# Reshaping a helical minibinder against a Seleniivibrio nucleotidyltransferase

The starting design was a helical minibinder of 94 residues, set against a nucleotidyltransferase family protein from Seleniivibrio, or possibly one domain of it. All structures here were modelled, and every verdict on binding comes from scoring their interfaces, with nothing measured.

Target sequence: MRFGLKEETIKAINSVFASYPQIEKAVIFGSRAKGNYREGSDIDICLFGNIDFVLLQNIEISLDALNLPYTIDLVVYDNIQNDELKEHVERVGVSFNITY

Starting binder: DREFELVRFFLKRFKRRIEKGESDDELIEYIIQRNGNITKKNAKEFLKIAREYGVDELLEALDKYEQGKGSKNKTKLEKGLEKIKKLLLKESKQ

The binder's first helix lay along a target helix running from F53 to D64, then reached toward the target's T71 and D42. Its second helix met the target strand holding L74, V75 and V76, along with nearby N79 and Q81. Binder residues F10, N35, L88 and L89 gathered around the target's F53. Each round applied swaps to the binder in its best form so far, called the current lead.

## Helix 1 and the target's strand

Round 1 tried K20R, where the binder's lysine formed a salt bridge with the target's D42. Predicted affinity held steady, and the starting design remained the lead. The arginine only grazed D42, which suggests that this bridge contributed little.

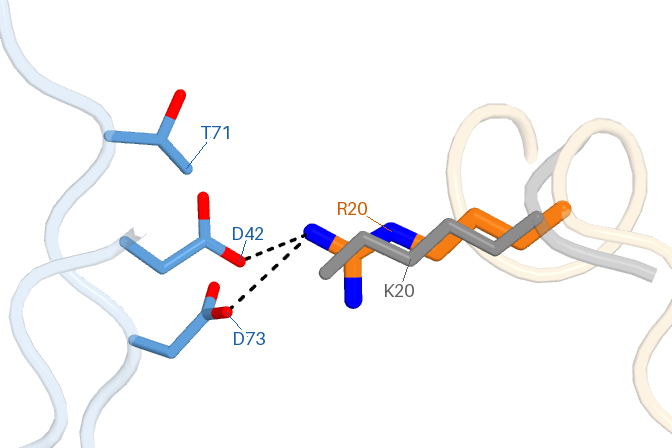
K20R near the target's D42, T71 and D73, with the old side chain in gray, the new one in orange and target residues in blue. Only one of the repeated predictions is pictured each time, with dashes for its possible hydrogen bonds; the text follows the consensus of the predictions, so the two can differ.

Round 2 combined F10L+R13Y+Q33W. F10 had rested against the target's F53 and Q57, and R13 had paired with its E60 and D64. Q33 had lain against the target's V75, hydrogen bonding with the V76 backbone and with N79. The combination was computed to be highly unfavorable and was dropped. It could not be docked reliably, and the blame cannot be assigned to any one swap.

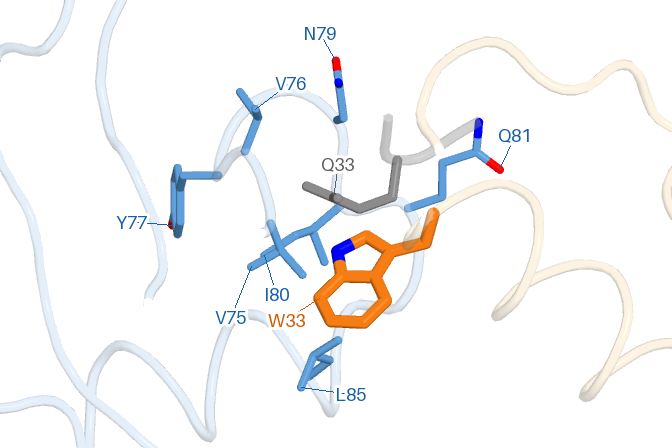
Q33W among the target's V75, V76, N79 and Q81.

Round 3 tested L6Y, at a leucine nestled against the target's V54 and Q57. Predicted affinity fell sharply, so the leucine stayed. No trustworthy binding arrangement emerged. A large, rigid ring may simply not fit between the two helices here.

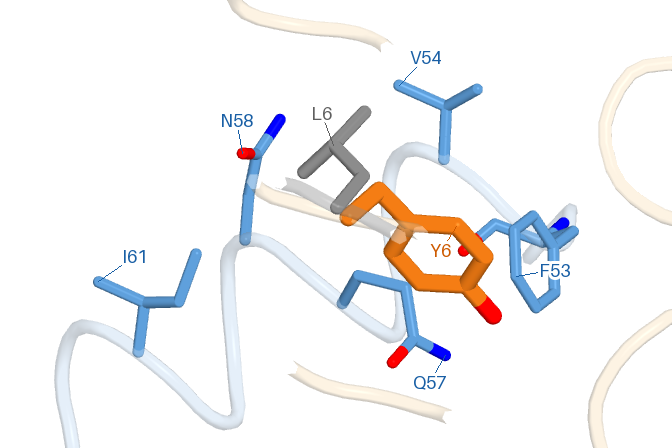
L6Y laid onto the earlier design's pose, beside the target's V54, Q57 and N58.

In round 4, Q33H alone replaced the glutamine whose side chain bonded to the target's V76 backbone. The swap was expected to hurt and was not kept. Histidine still touched V75 and kept the backbone bond to N79, but its link to V76 now ran from backbone to backbone. New contacts from binder R17 to target D73 and binder E29 to target N82 did not compensate. Glutamine's flexible amide probably meets the strand better than a ring can.

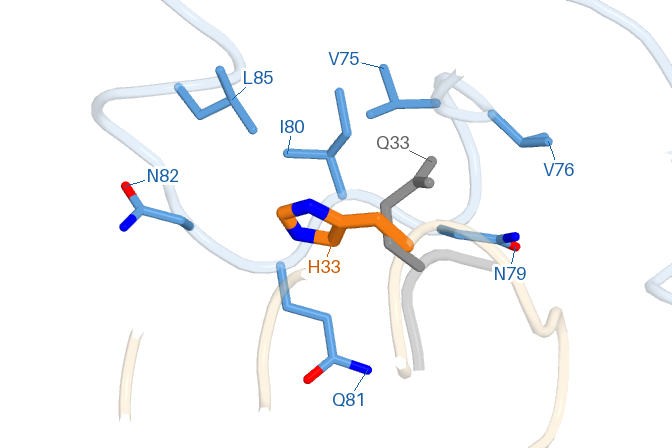
Q33H beside the target's V75, V76 and N79.

## Around the target's F53 and E60

Round 5 made N35Q, lengthening a side chain that leaned on the target's F53. Predicted affinity rose, and this design became the current lead. Glutamine touched the same residue, so the contacts alone do not explain the gain. Its extra methylene may let it settle more comfortably against the ring while keeping a polar tip.

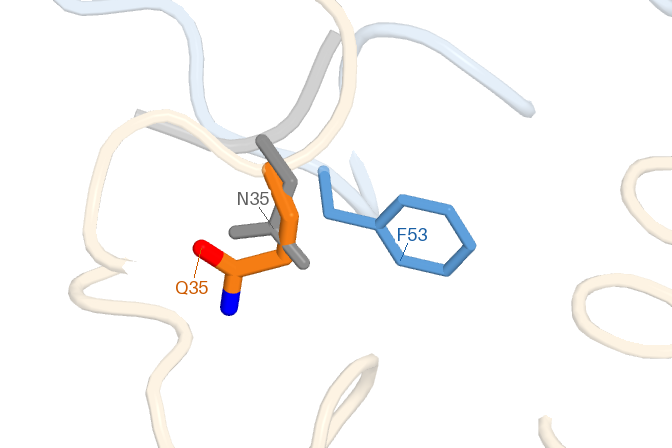
N35Q next to the target's F53.

Round 6 brought L6M+R13K+Q94M. L6 sat against the target's V54 and Q57, R13 touched its E60 and paired with D64, and Q94 had no lasting contact. Together the swaps were computed to be neutral, and none was retained.

M6 kept the leucine's partners and added a backbone hydrogen bond to Q57. K13 paired with E60 and bonded to the target's I72 backbone, while M94 stayed clear. Elsewhere, binder E5 met target I61 and K20 bridged to D42, but binder R34 lost its bond to the target's L74 backbone. Gains and losses may have cancelled.

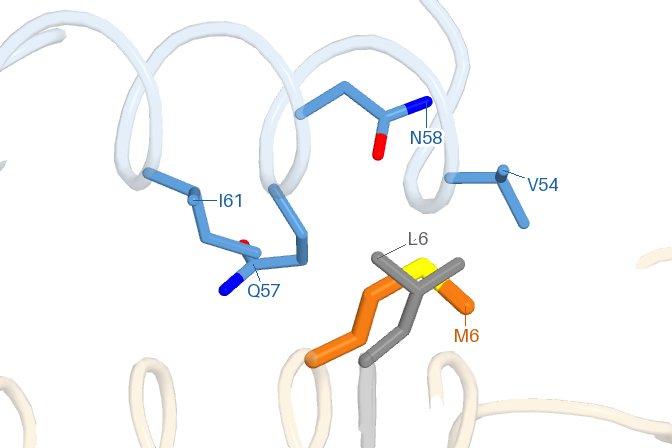
L6M beside the target's V54, Q57, N58 and I61.

Round 7 turned to R34K. The arginine lay against the target's L56, formed a salt bridge with E60 and donated a hydrogen bond to the L74 backbone. The variant was expected to be a stronger binder and took over as the lead. Lysine preserved all of these interactions, while binder R17 gained a bridge to target D73 and L6 lost touch with Q57. A compact charged tip may fit between E60 and the strand more easily than arginine's broad guanidinium group.

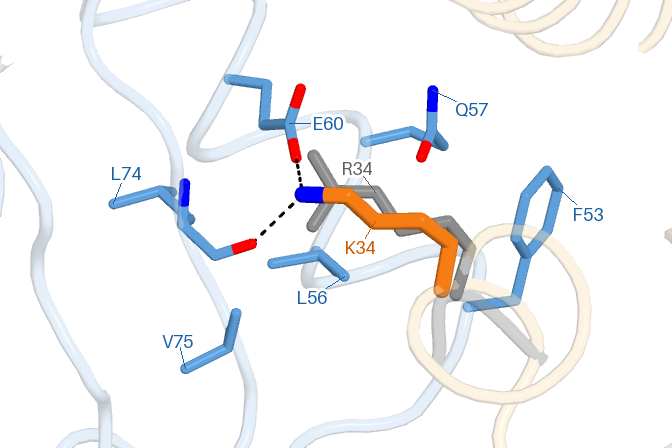
R34K among the target's L56, E60 and L74.

## Along the face of helix 1

Round 8 tried R17F, replacing the arginine that now paired with the target's D73. This was computed to be strongly unfavorable, and R17 was retained. The complex had no dependable predicted geometry. Putting a bulky hydrophobic ring beside an aspartate could have cost as much as losing the charge, and this swap cannot separate the two effects.

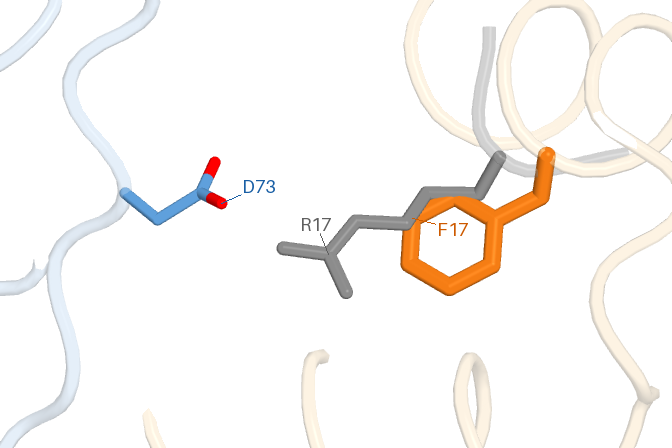
R17F laid onto the earlier design's pose, near the target's D73.

Round 9 applied F9N+R13N+Y65E. F9 covered the target's E60, I61 and D64, R13 bridged to E60 and D64, and Y65 had no regular partner on the target. The set was expected to help, and all three swaps entered the lead.

N9 hydrogen bonded to Q57 and E60 while still touching I61, and N13 also bonded to E60. E65 stayed off the interface. Binder L6 regained Q57 and F10 added a backbone bond to it, although Q33 lost some packing against V76. Small amides plausibly suit this polar stretch better than a phenyl ring and a long arginine, but no swap was tested alone, so the credit is shared.

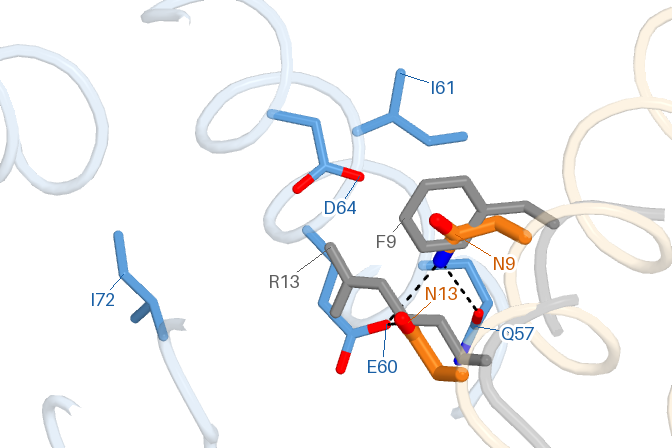
F9N+R13N facing the target's Q57, E60, I61 and D64.

## The rim and the outer surface

Round 10 made D1N at the binder's N-terminus, which had no persistent contact with the target. Predicted affinity was essentially unchanged, and the lead stood. The asparagine found no partner either, so this charge appears to matter little.

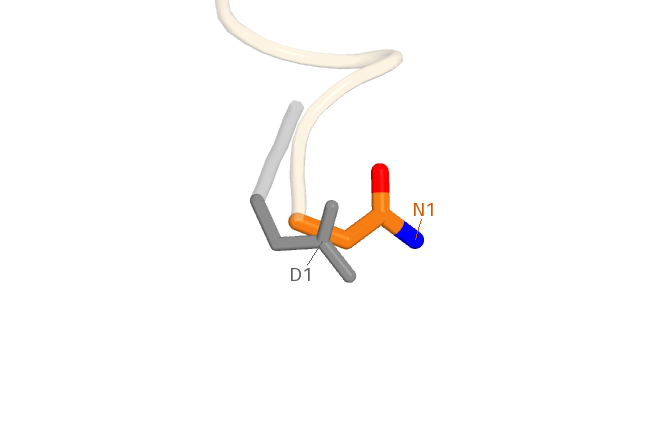
D1N, with no target residue close enough to be drawn.

Round 11 tested Y53F in the binder's third helix, at a tyrosine that did not engage the target. The swap was computed to make no real difference and was set aside. The new phenylalanine also stayed off the interface, so the missing hydroxyl presumably had no role there.

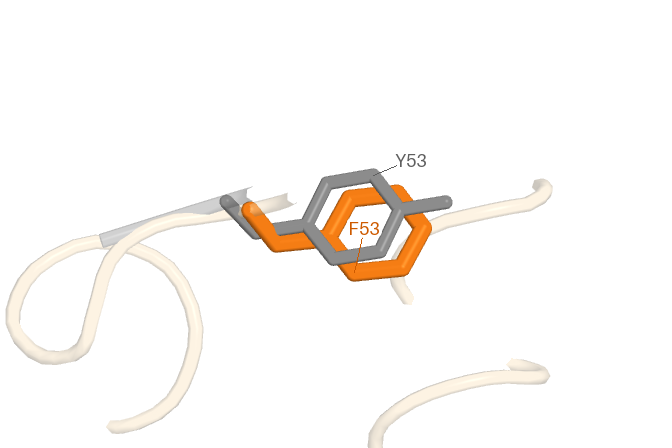
The binder's Y53F, with no target residue near enough to show.

Round 12 introduced G36V in the loop after helix 2, where the glycine just brushed the target's N79. Predicted affinity dropped steeply, so the glycine stayed. Valine made fuller contact with N79, but binder L89 came away from the target's F53. Glycine can adopt backbone angles that a branched residue resists, so valine may have distorted the turn or wedged the partners apart.

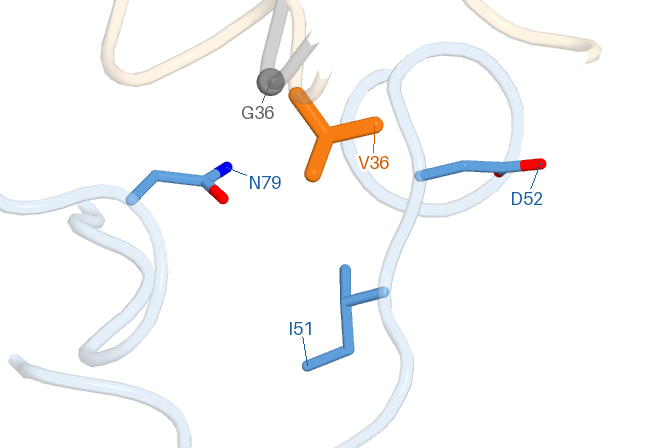
G36V near the target's I51, D52 and N79.

In round 13, E3L changed a helix 1 glutamate with no stable contact to the target. It was expected neither to help nor to hurt, and was left out. The leucine made no contact either, and added hydrophobicity probably offers little without a surface to cover.

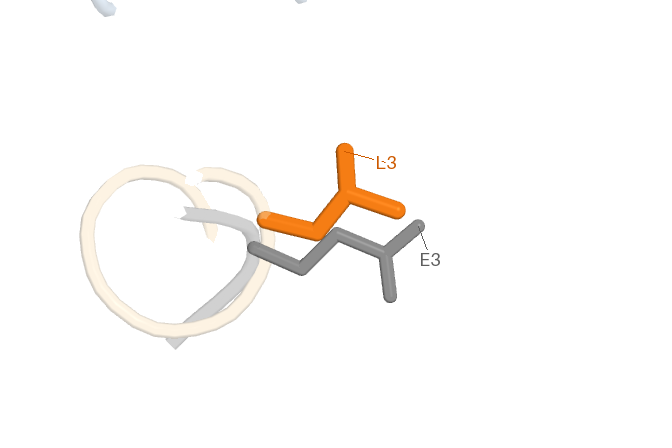
E3L, with no target residue within drawing range.

Round 14 reversed a charge with E5K, where the glutamate lay against the target's I61. Predicted affinity stayed about level, and the lead kept E5. Lysine touched I61 too, suggesting that the contact uses the aliphatic stem both residues share.

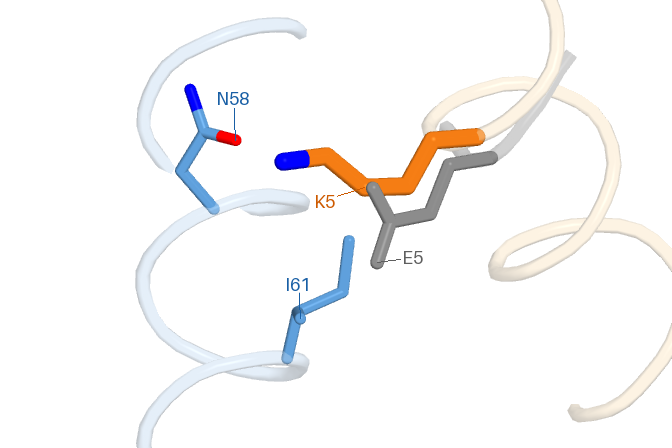
E5K beside the target's N58 and I61.

## The F53 patch and the acidic edge

Round 15 tried Q35L on the glutamine resting against the target's F53. The result was expected to be a weaker binder, so Q35 remained. Leucine still met F53 and binder E29 gained a hydrogen bond to target N82, but L89 lost its hold on F53. A hydrophobic residue might seem natural beside an aromatic ring, yet the branched shape may have disturbed how neighboring side chains shared it.

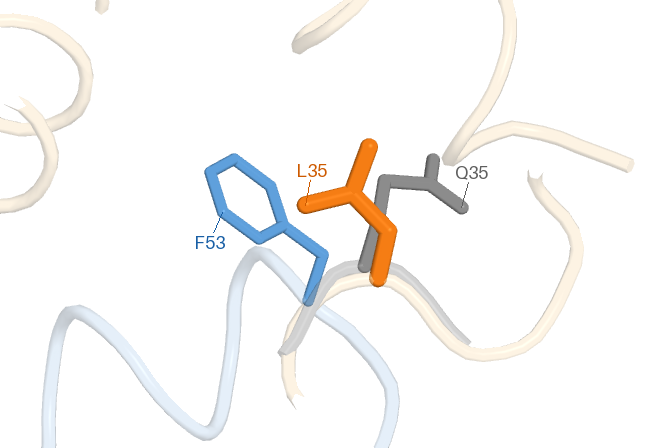
Q35L against the target's F53.

Round 16 made R16Q, at an arginine that in the current lead bridged to the target's D73. The change was computed to be roughly neutral and was not adopted. Glutamine had no consistent target contact. As with K20, a salt bridge at this edge seemed dispensable, perhaps because water competes well for exposed charges.

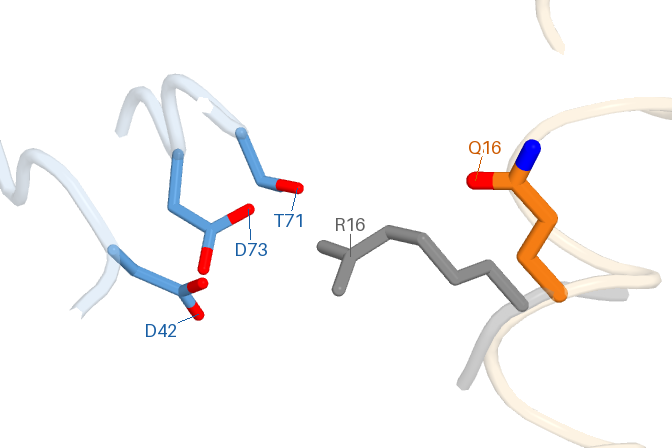
R16Q near the target's D42, T71 and D73.

Round 17 combined R2K+K34R+Q35I. R2 hydrogen bonded to the target's N58, K34 engaged its L56, E60 and L74 backbone, and Q35 rested on its F53. Predicted affinity fell a long way, and the lead was unchanged.

K2 let go of N58, while R34 and I35 kept their predecessors' partners. Binder L89 again parted from F53. The result agrees with the earlier preferences for lysine at 34 and glutamine at 35, though the share of each swap is unknown.

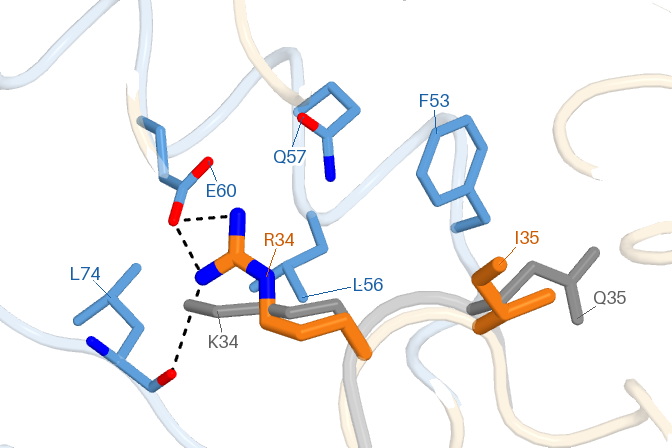
K34R+Q35I near the target's F53, L56, E60 and L74.

Round 18 tested L6T, shrinking the residue that sat against the target's V54 and Q57. The variant was expected to bind about as well as the lead, which kept its leucine. Threonine held both contacts and also touched F53. Considered alongside methionine and tyrosine, this suggests that the position accepts small or flexible side chains but has little room for a large ring.

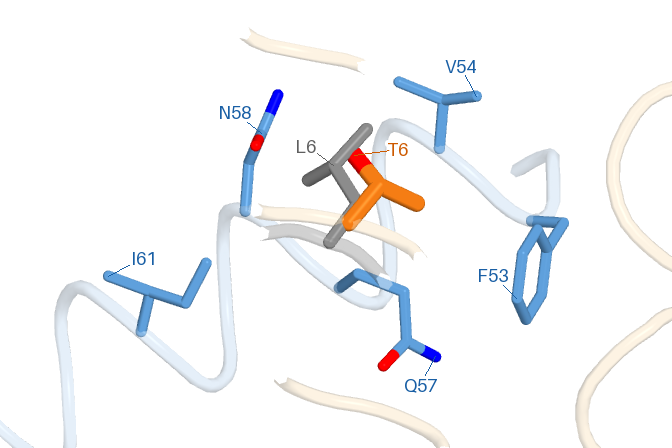
L6T among the target's F53, V54 and Q57.

Round 19 made F10T. The phenylalanine lay against the target's F53 and Q57, with its backbone hydrogen bonded to Q57. The swap was expected to hurt badly and was discarded. Threonine offered a hydrogen bond to Q57 but did not reach F53, and binder Q35 and L89 lost their F53 contacts as well. F10 therefore seems to organize this whole cluster, which would also fit the result of the round containing F10L.

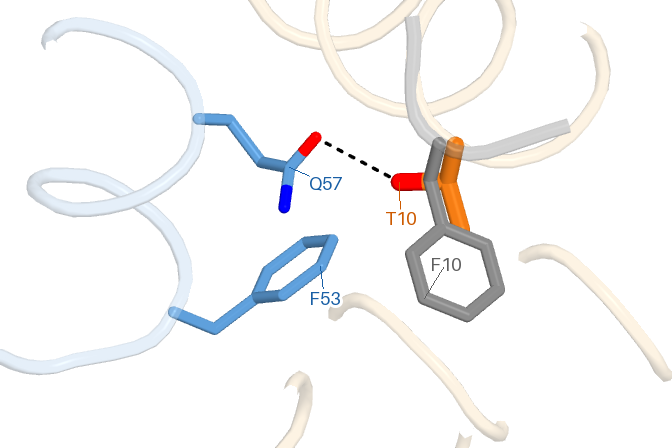
F10T beside the target's F53 and Q57.

## The resulting interface

The best design overall was the lead established in round 9, carrying F9N+R13N+R34K+N35Q+Y65E. Its predicted affinity was far above that of the start, and its interface was modelled with confidence.

Final binder: DREFELVRNFLKNFKRRIEKGESDDELIEYIIQKQGNITKKNAKEFLKIAREYGVDELLEALDKEEQGKGSKNKTKLEKGLEKIKKLLLKESKQ

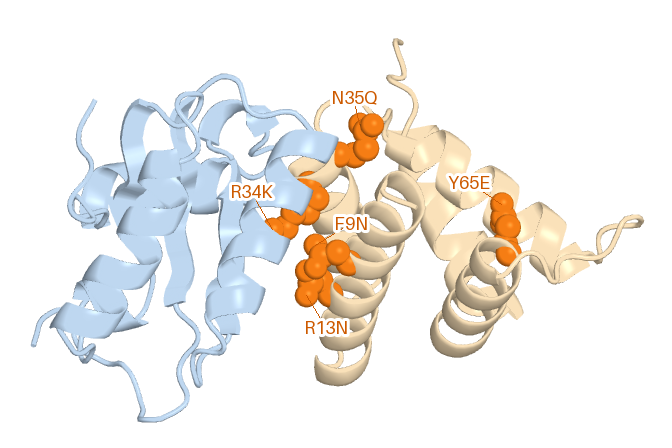
The final complex, with the target in pale blue, the binder in pale orange and side chains that differ from the start as orange spheres.

## What this target wants from a binder

The predictions favor a well-fitted cluster around the target's F53, with phenylalanine at binder position 10, glutamine at 35, and L88 and L89 alongside. Several unfavorable variants lost the L89 contact, although that leucine was never swapped itself. A small polar residue at 10 or a branched hydrophobic one at 35 is best avoided.

Along the target's strand, they favor glutamine at binder position 33 to bond with the backbone, lysine at 34 to link E60 with L74, and glycine at 36 in the following loop. Facing the target's Q57 and E60, they favor asparagines at 9 and 13, with the caveat that these arrived together and alongside Y65E.

The salt bridges from binder positions 16 and 20, the charge at 5 and the untouched positions 1, 3 and 53 appear to leave room for variation. Large aromatic rings at 6 or 17 and valine at 36 were strongly disfavored. Overall, the predictions favor hydrophobic packing centered on F53, surrounded by polar side chains of the right length and shape.